Biochemist: Our target is a bacteriophage Gp15 family protein from Eubacteriales Family XIII. Incertae Sedis, possibly just one domain of it.

Target sequence: MIALPKIVTIDGVDHPINTDFRAALRFEELLIEDEPPWDKILELYYPSGVPYDLEKALDNIIWFYRCGEDEKKGGAGSNVRACDLNYDFRYIYAAFLEQYRIDLYEDDLHWWKFKALFDGLSDSCEICKIMRYRTADLKGMDKNEKTFYRKMKKQYALPTLKSEKQKEREDKISQILLGGGDLAGAVKRGDLEL

Starting nanobody: QVQLVETGGGLVQAGGSLRLSCVASGGTSNFYGMGWFRQAPGKERDFVAGILTVKGTTYYQDSVKGRFTISRDNAKNTVYLQMNSLKPEDTAVYYCKAERLGRSREQRVEYVWGRGTLVTVSS

Predicted starting complex, target first:
Amino acid sequence: MIALPKIVTIDGVDHPINTDFRAALRFEELLIEDEPPWDKILELYYPSGVPYDLEKALDNIIWFYRCGEDEKKGGAGSNVRACDLNYDFRYIYAAFLEQYRIDLYEDDLHWWKFKALFDGLSDSCEICKIMRYRTADLKGMDKNEKTFYRKMKKQYALPTLKSEKQKEREDKISQILLGGGDLAGAVKRGDLEL
Amino acid sequence: QVQLVETGGGLVQAGGSLRLSCVASGGTSNFYGMGWFRQAPGKERDFVAGILTVKGTTYYQDSVKGRFTISRDNAKNTVYLQMNSLKPEDTAVYYCKAERLGRSREQRVEYVWGRGTLVTVSS
Repeated sequence: MIALPKIVTIDGVDHPINTDFRAALRFEELLIEDEPPWDKILELYYPSGVPYDLEKALDNIIWFYRCGEDEKKGGAGSNVRACDLNYDFRYIYAAFLEQYRIDLYEDDLHWWKFKALFDGLSDSCEICKIMRYRTADLKGMDKNEKTFYRKMKKQYALPTLKSEKQKEREDKISQILLGGGDLAGAVKRGDLEL
Repeated sequence: QVQLVETGGGLVQAGGSLRLSCVASGGTSNFYGMGWFRQAPGKERDFVAGILTVKGTTYYQDSVKGRFTISRDNAKNTVYLQMNSLKPEDTAVYYCKAERLGRSREQRVEYVWGRGTLVTVSS
């Protein structure tokens, strides 16, 4: 059975956390702002009352967002971003409705369950095809394949940072989100401006 | 620079009471939350009680519920811990902590610890 936490424990005190996948979508929108509104992020995840220990409260949000995973699960691989849950939502919605009969506009869905189901989407669904187009390595393809994938990469390109400052900020956010299962150290030290 | 100074510690018999005070000085008084921690010899620092400065919501570790009361005077930037029915296991150095959202891009959370005040509960 998948563990589906509904609380976080800070200093021995249990705090309900907003587990709906929509909170994670909103969290991602707020994180890309130049000055992430940490007060809004705390209120998003702790609607029953933000814990007094803000540092640990933020650490638990990141832990929950990462589905409890340990630091540095990403490792080597493509440096091309495959998916954006907000930008691609219409494809994700269609895939969930078709494959699972889950209506993401109507149904409540725990974030960890959303992630498990997303990872289990069929390779034939449109969002999975789009992710393949974005990440495809053109090396070794014949001329016709390269032409097709270049067209698809252009057609399905994610909005990218226009400035190096915005790109640098997204890299910092990706690093903290890919960090260890407990992100208290990075946020506590102020290594990242979020 | 914000500083926290704890007072009110001392020696008390089991069953007795003490009131700890923590005064914040040297900065703005926009803390989001303040709380008390304690550290017994050879043990880790443990949470005791916390309070949200605006809402007044309080949090207590189970071992102190019903015996300890946290309160705050926002006008004086002071948090209090009323400790009743004290037990020898409450013997520890008590620390005050305050937290707020940071005002700079480099630091999202600012917090400060006090220097601590010793509470000794004799049997």

What is the site like?

Structural biologist: It includes the target's V50 to D53 loop and helical residues such as W38, L54 and E55, mixing hydrophobic and acidic side chains. All structures and binding changes here are computed, with no measurement to confirm them.

Biochemist: In the first round, is G33R+G50Q+Y59F a gain-of-affinity combination?

Structural biologist: No, it reduces predicted affinity. Binder G33 and G50 graze target Y52, while binder Y59 rests against target V13 and H15. The variant cannot be placed reliably. Enlarging both glycines may crowd the loop, but no single mutation can be blamed.

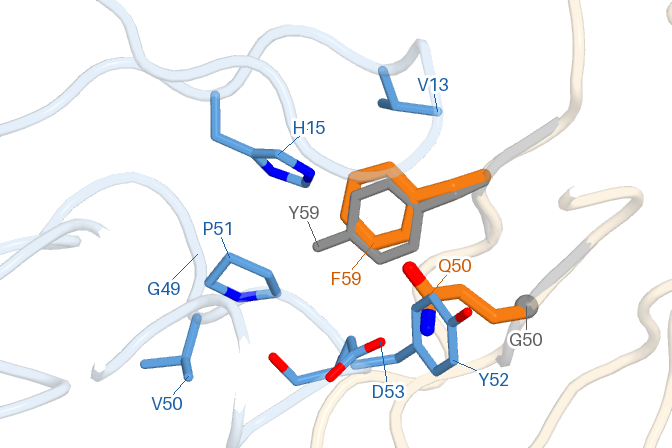
Y59F and G50Q, overlaid on the parent's pose near target H15 and Y52, with old side chains gray, new ones orange and target residues blue. These views use one predicted model apiece and draw its polar contacts as dashes; the text counts only contacts that most of the models share.

Biochemist: Does Y32S+E99P+R108M improve binding?

Structural biologist: No, it is a predicted regression. In the parent sequence, binder Y32 and E99 hydrogen-bond to the target backbone at V50 and L54, respectively, and binder R108 lies against target W38. Without a dependable pose for the variant, I can't say what replaces those contacts.

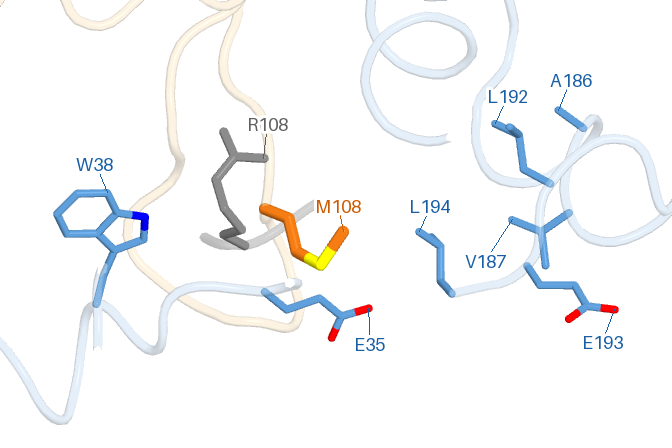
R108M near target E35, W38 and V187.

Biochemist: Is binding diminished with E99Q?

Structural biologist: No, it is predicted to be greatly enhanced, and this becomes the parent sequence. In CDR3, E99 sits close to target D53, another negative charge. Glutamine has a similar size but is neutral, which probably relieves repulsion. It hydrogen-bonds to the backbone of target Y52 instead of L54 and packs against both. Binder S104 also gains a backbone hydrogen bond to target W38, although binder Y32 loses its loop contacts.

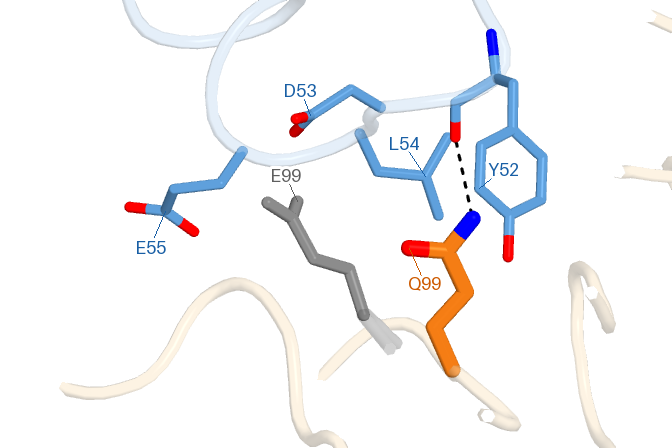
E99Q beside target Y52, D53, L54 and E55.

Biochemist: If we add R105L, what happens to binding?

Structural biologist: Predicted binding increases, so leucine is carried forward. This CDR3 arginine hydrogen-bonds to the target backbone at L31 and E33, but sits near positively charged target R169. Leucine gives up those bonds, keeps the packing against target P36 and R169, and reaches I173 and I176. It probably helps by trading repulsion for hydrophobic contact. Binder E106 also gains a salt bridge to target K172, while binder R108 loses one to target E55.

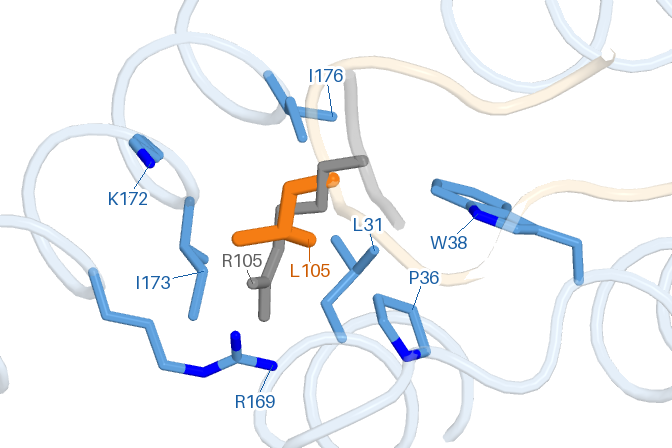
R105L among target P36, R169, I173 and I176.

Biochemist: Does L52V+Q99E+L105V bring a gain in affinity?

Structural biologist: No, modelled affinity falls. In CDR2, V52 still meets target Y52. However, binder E99 puts negative charge near target D53 and E55, and the shorter V105 contacts target K172 and I176 while losing P36, R169 and I173. Either change could contribute.

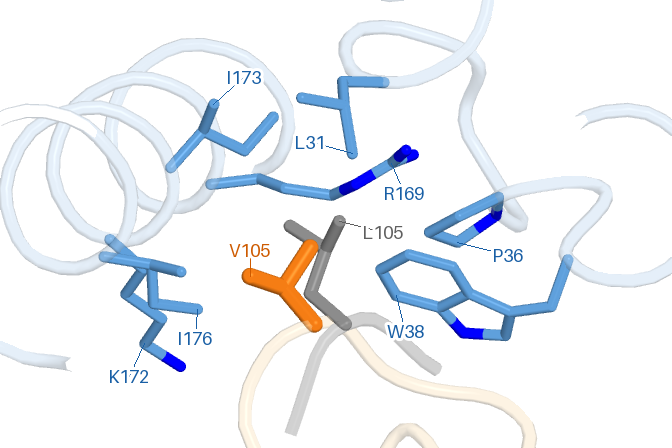
L105V near target P36, K172, I173 and I176.

Biochemist: Is L52V alone an improvement?

Structural biologist: No, predicted binding is neither better nor worse, so the parent sequence stays. Leucine packs against target Y52, whereas valine only brushes V50 and Y52. That packing seems dispensable, which points toward the other mutations in the previous round.

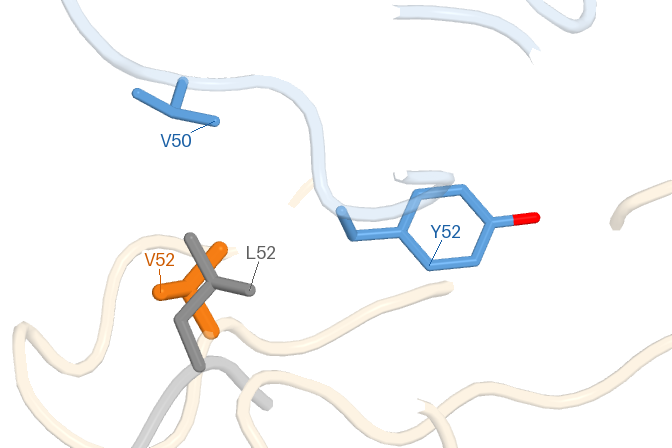
Binder mutation L52V beside target V50 and Y52.

Biochemist: Is binding diminished in the Q99E+L105A+Y111D variant?

Structural biologist: Yes, sharply, according to the prediction. Binder E99 again approaches target D53. Alanine at 105 hardly reaches the surface that leucine covers, and D111 loses the tyrosine's hydrogen bond to target E55. All three CDR3 changes look unfavorable, but their effects can't be separated.

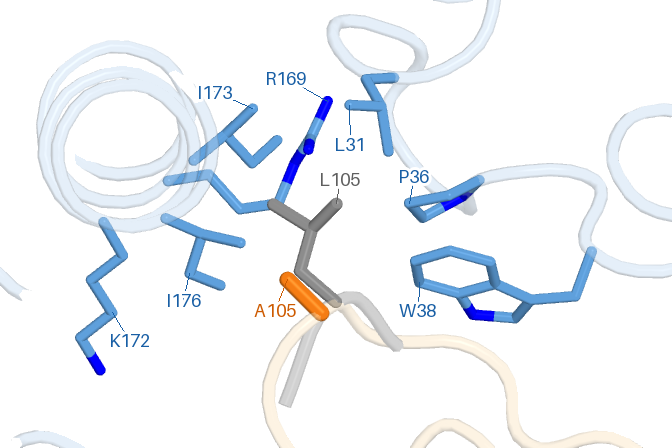
L105A near target P36, W38 and I176.

Biochemist: Suppose we introduce R108Y. What happens?

Structural biologist: Binding is expected to decrease. In the current parent sequence, R108 lies against target W38 and L58 and forms a salt bridge with D59. Tyrosine keeps that packing and adds target E55 and I62, but offers D59 only a hydrogen bond. Lost charge pairing or the ring's bulk may outweigh the added contact.

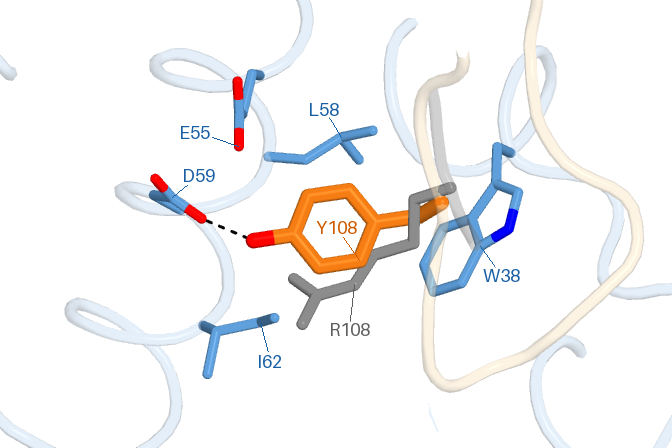
R108Y among target W38, L58, D59 and I62.

Biochemist: Is Y59W a gain-of-affinity mutation?

Structural biologist: No, computed affinity is essentially unchanged, and tyrosine stays. Both CDR2 side chains hydrogen-bond to the backbone of target V50 and touch Y52. Tryptophan also covers target H15, G49 and P51, with no evident benefit.

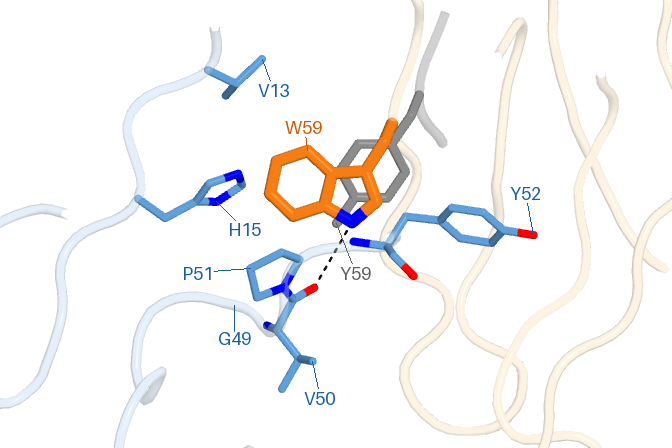
Y59W beside target H15, V50, P51 and Y52.

Biochemist: Does N30S+Q99E+E106G represent an improvement?

Structural biologist: No, a large regression is predicted, with no trustworthy pose. Binder N30 has no consistent target contact to lose. Q99E restores the acid at a position near target D53, and E106G removes the side chain that pairs with target K172. Both charge changes are plausible causes.

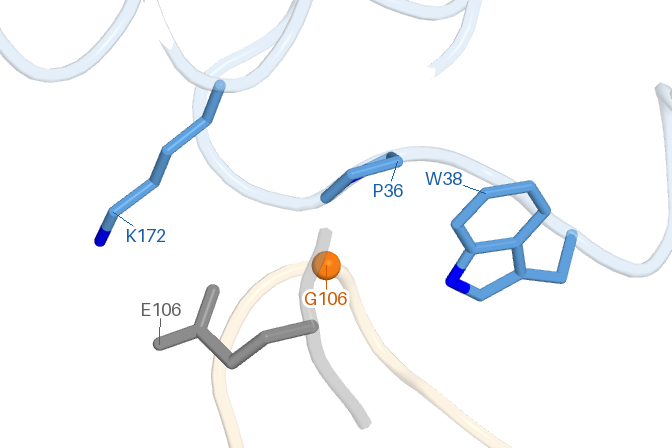
E106G, overlaid on the parent's pose near target P36, W38 and K172.

Biochemist: Does Q99G+R108P+Y111S diminish binding?

Structural biologist: Yes, modelled binding is diminished. Glycine loses the glutamine's hydrogen bond to the backbone of target Y52 and scarcely touches L54. Proline keeps contact with target W38 and L58 and exchanges the D59 salt bridge for packing against L183 and V187. Serine still hydrogen-bonds to target E55 and adds D191. Losing glutamine may be costly, though this round doesn't isolate it.

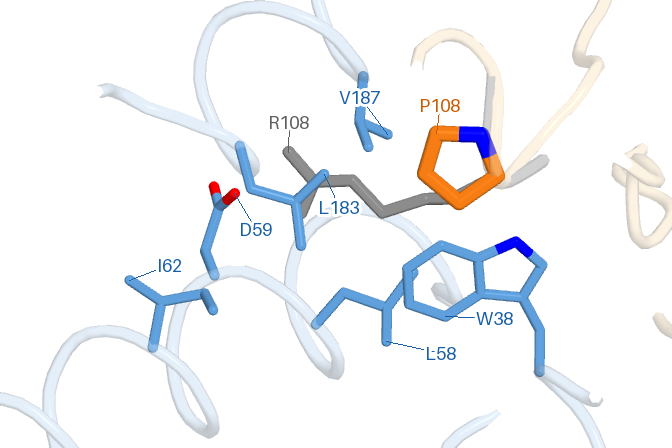
R108P among target W38, L58, L183 and V187.

Biochemist: What happens to binding with Y59N?

Structural biologist: It stays put in the prediction, and the parent sequence is retained. Asparagine still touches target Y52, and its hydrogen bond goes to that residue's backbone instead of V50's. This position apparently tolerates quite different sizes, at least among side chains that can hydrogen-bond.

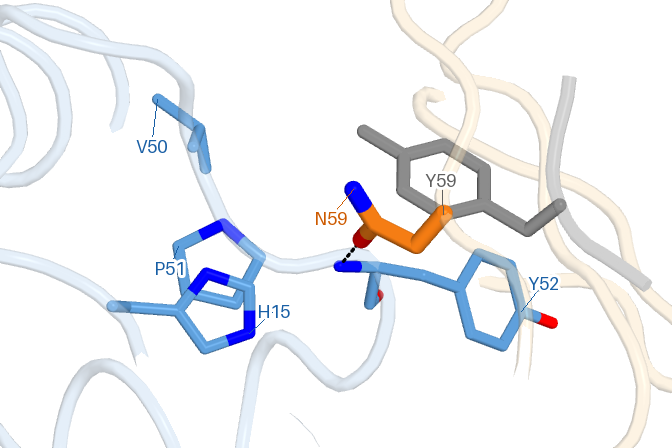
Y59N near target V50, P51 and Y52.

Biochemist: Is G33S+L52V+R108P a gain-of-affinity combination?

Structural biologist: Yes, predicted affinity improves, and all three enter the parent sequence. In CDR1, S33 packs against target Y52 and hydrogen-bonds to its backbone, where glycine makes no steady contact. Binder V52 only skims that loop. P108 gives up the salt bridge to target D59 and sits against W38, L58 and L183, a hydrophobic surface suited to its ring.

Elsewhere, binder Q99 gains a hydrogen bond to the backbone of target L54 and binder R100 meets target L194, while binder G35 loses its backbone bond to target Y52. Since L52V alone is neutral, serine, proline or the combination may be responsible.

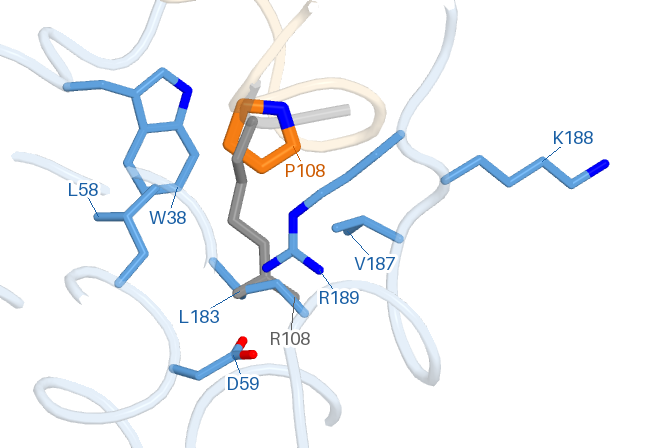
R108P near target W38, L58, D59 and L183.

Biochemist: Does V109L improve binding?

Structural biologist: No, the model gives a regression. Both CDR3 side chains contact target L54 and E55, so the direct contacts don't explain it. Binder R100 and Y111 lose their packing against target L194 and E55, respectively, suggesting that the extra bulk may shift its neighbors.

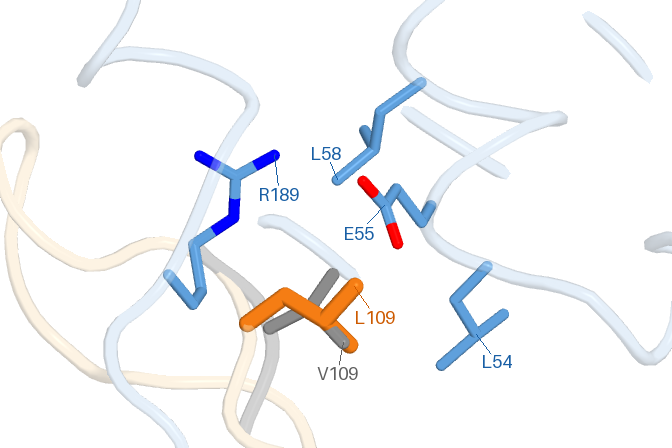
V109L beside target L54, E55 and L58.

Biochemist: Is binding diminished with G50Y?

Structural biologist: Yes, it is predicted to weaken. The new CDR2 ring packs against target Y52, which glycine only grazes. But binder S33 loses its packing there, and binder Y59 loses target H15 and P51. Glycine probably leaves room for the target loop.

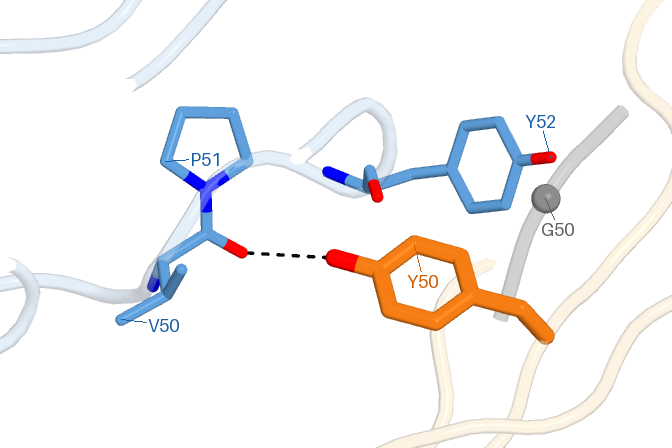
Binder mutation G50Y beside target V50, P51 and Y52.

Biochemist: And if we introduce R100S?

Structural biologist: Expected binding stays about level, so arginine remains. It lies against target L192 and L194, whereas serine merely brushes R189. Neighboring CDR3 contacts with target E55 and L192 also disappear, so the contacts don't readily explain the tolerance.

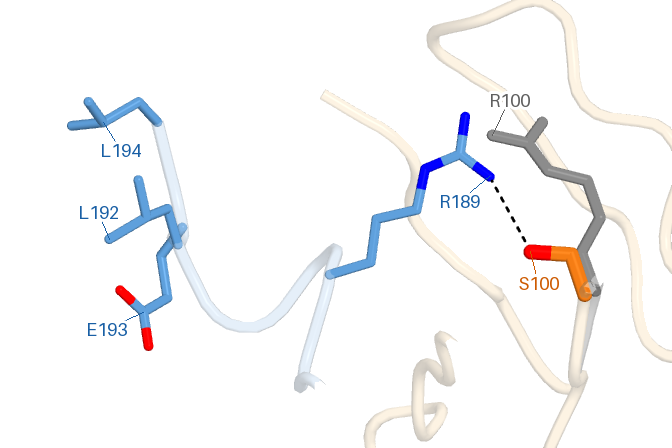
R100S near target R189, L192 and L194.

Biochemist: Which design comes out best overall?

Structural biologist: The one carrying G33S+L52V+E99Q+R105L+R108P. Its predicted binding is far better than the starting nanobody's, with moderate confidence in the modelled interface.

Final sequence: QVQLVETGGGLVQAGGSLRLSCVASGGTSNFYSMGWFRQAPGKERDFVAGIVTVKGTTYYQDSVKGRFTISRDNAKNTVYLQMNSLKPEDTAVYYCKAQRLGRSLEQPVEYVWGRGTLVTVSS

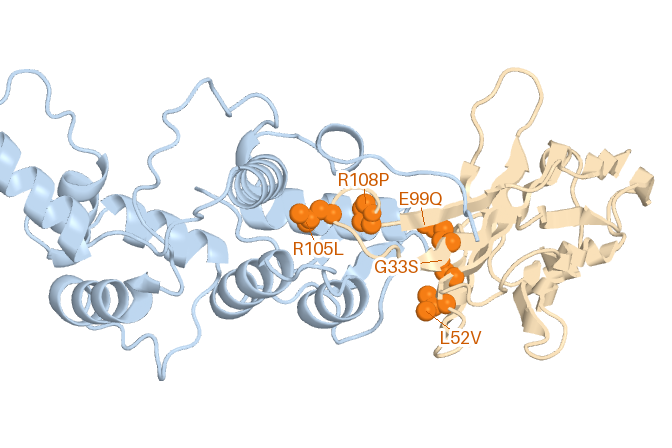
The whole final complex, with the target pale blue, the binder pale orange and side chains that differ from the start as orange spheres.

Biochemist: So what does this target want from a binder?

Structural biologist: The predictions most clearly favor two CDR3 features: neutral glutamine at 99, hydrogen-bonding to the backbone around target D53, and leucine at 105, long enough to reach target P36, I173 and I176 without repelling R169. They also favor S33 and P108, though only as part of a combination. In the favored model, binder F37 and F47 meet target Y52, binder L101 covers target W38 and L54, and binder E106 pairs with target K172.

Binder positions 52, 59 and 100 tolerate the replacements tried. The predictions argue against an acid at 99, arginine at 105, tyrosine at 50 or 108, and leucine at 109. They favor keeping like charges apart and matching side-chain size to the available space, with glycine at 50 and valine at 109.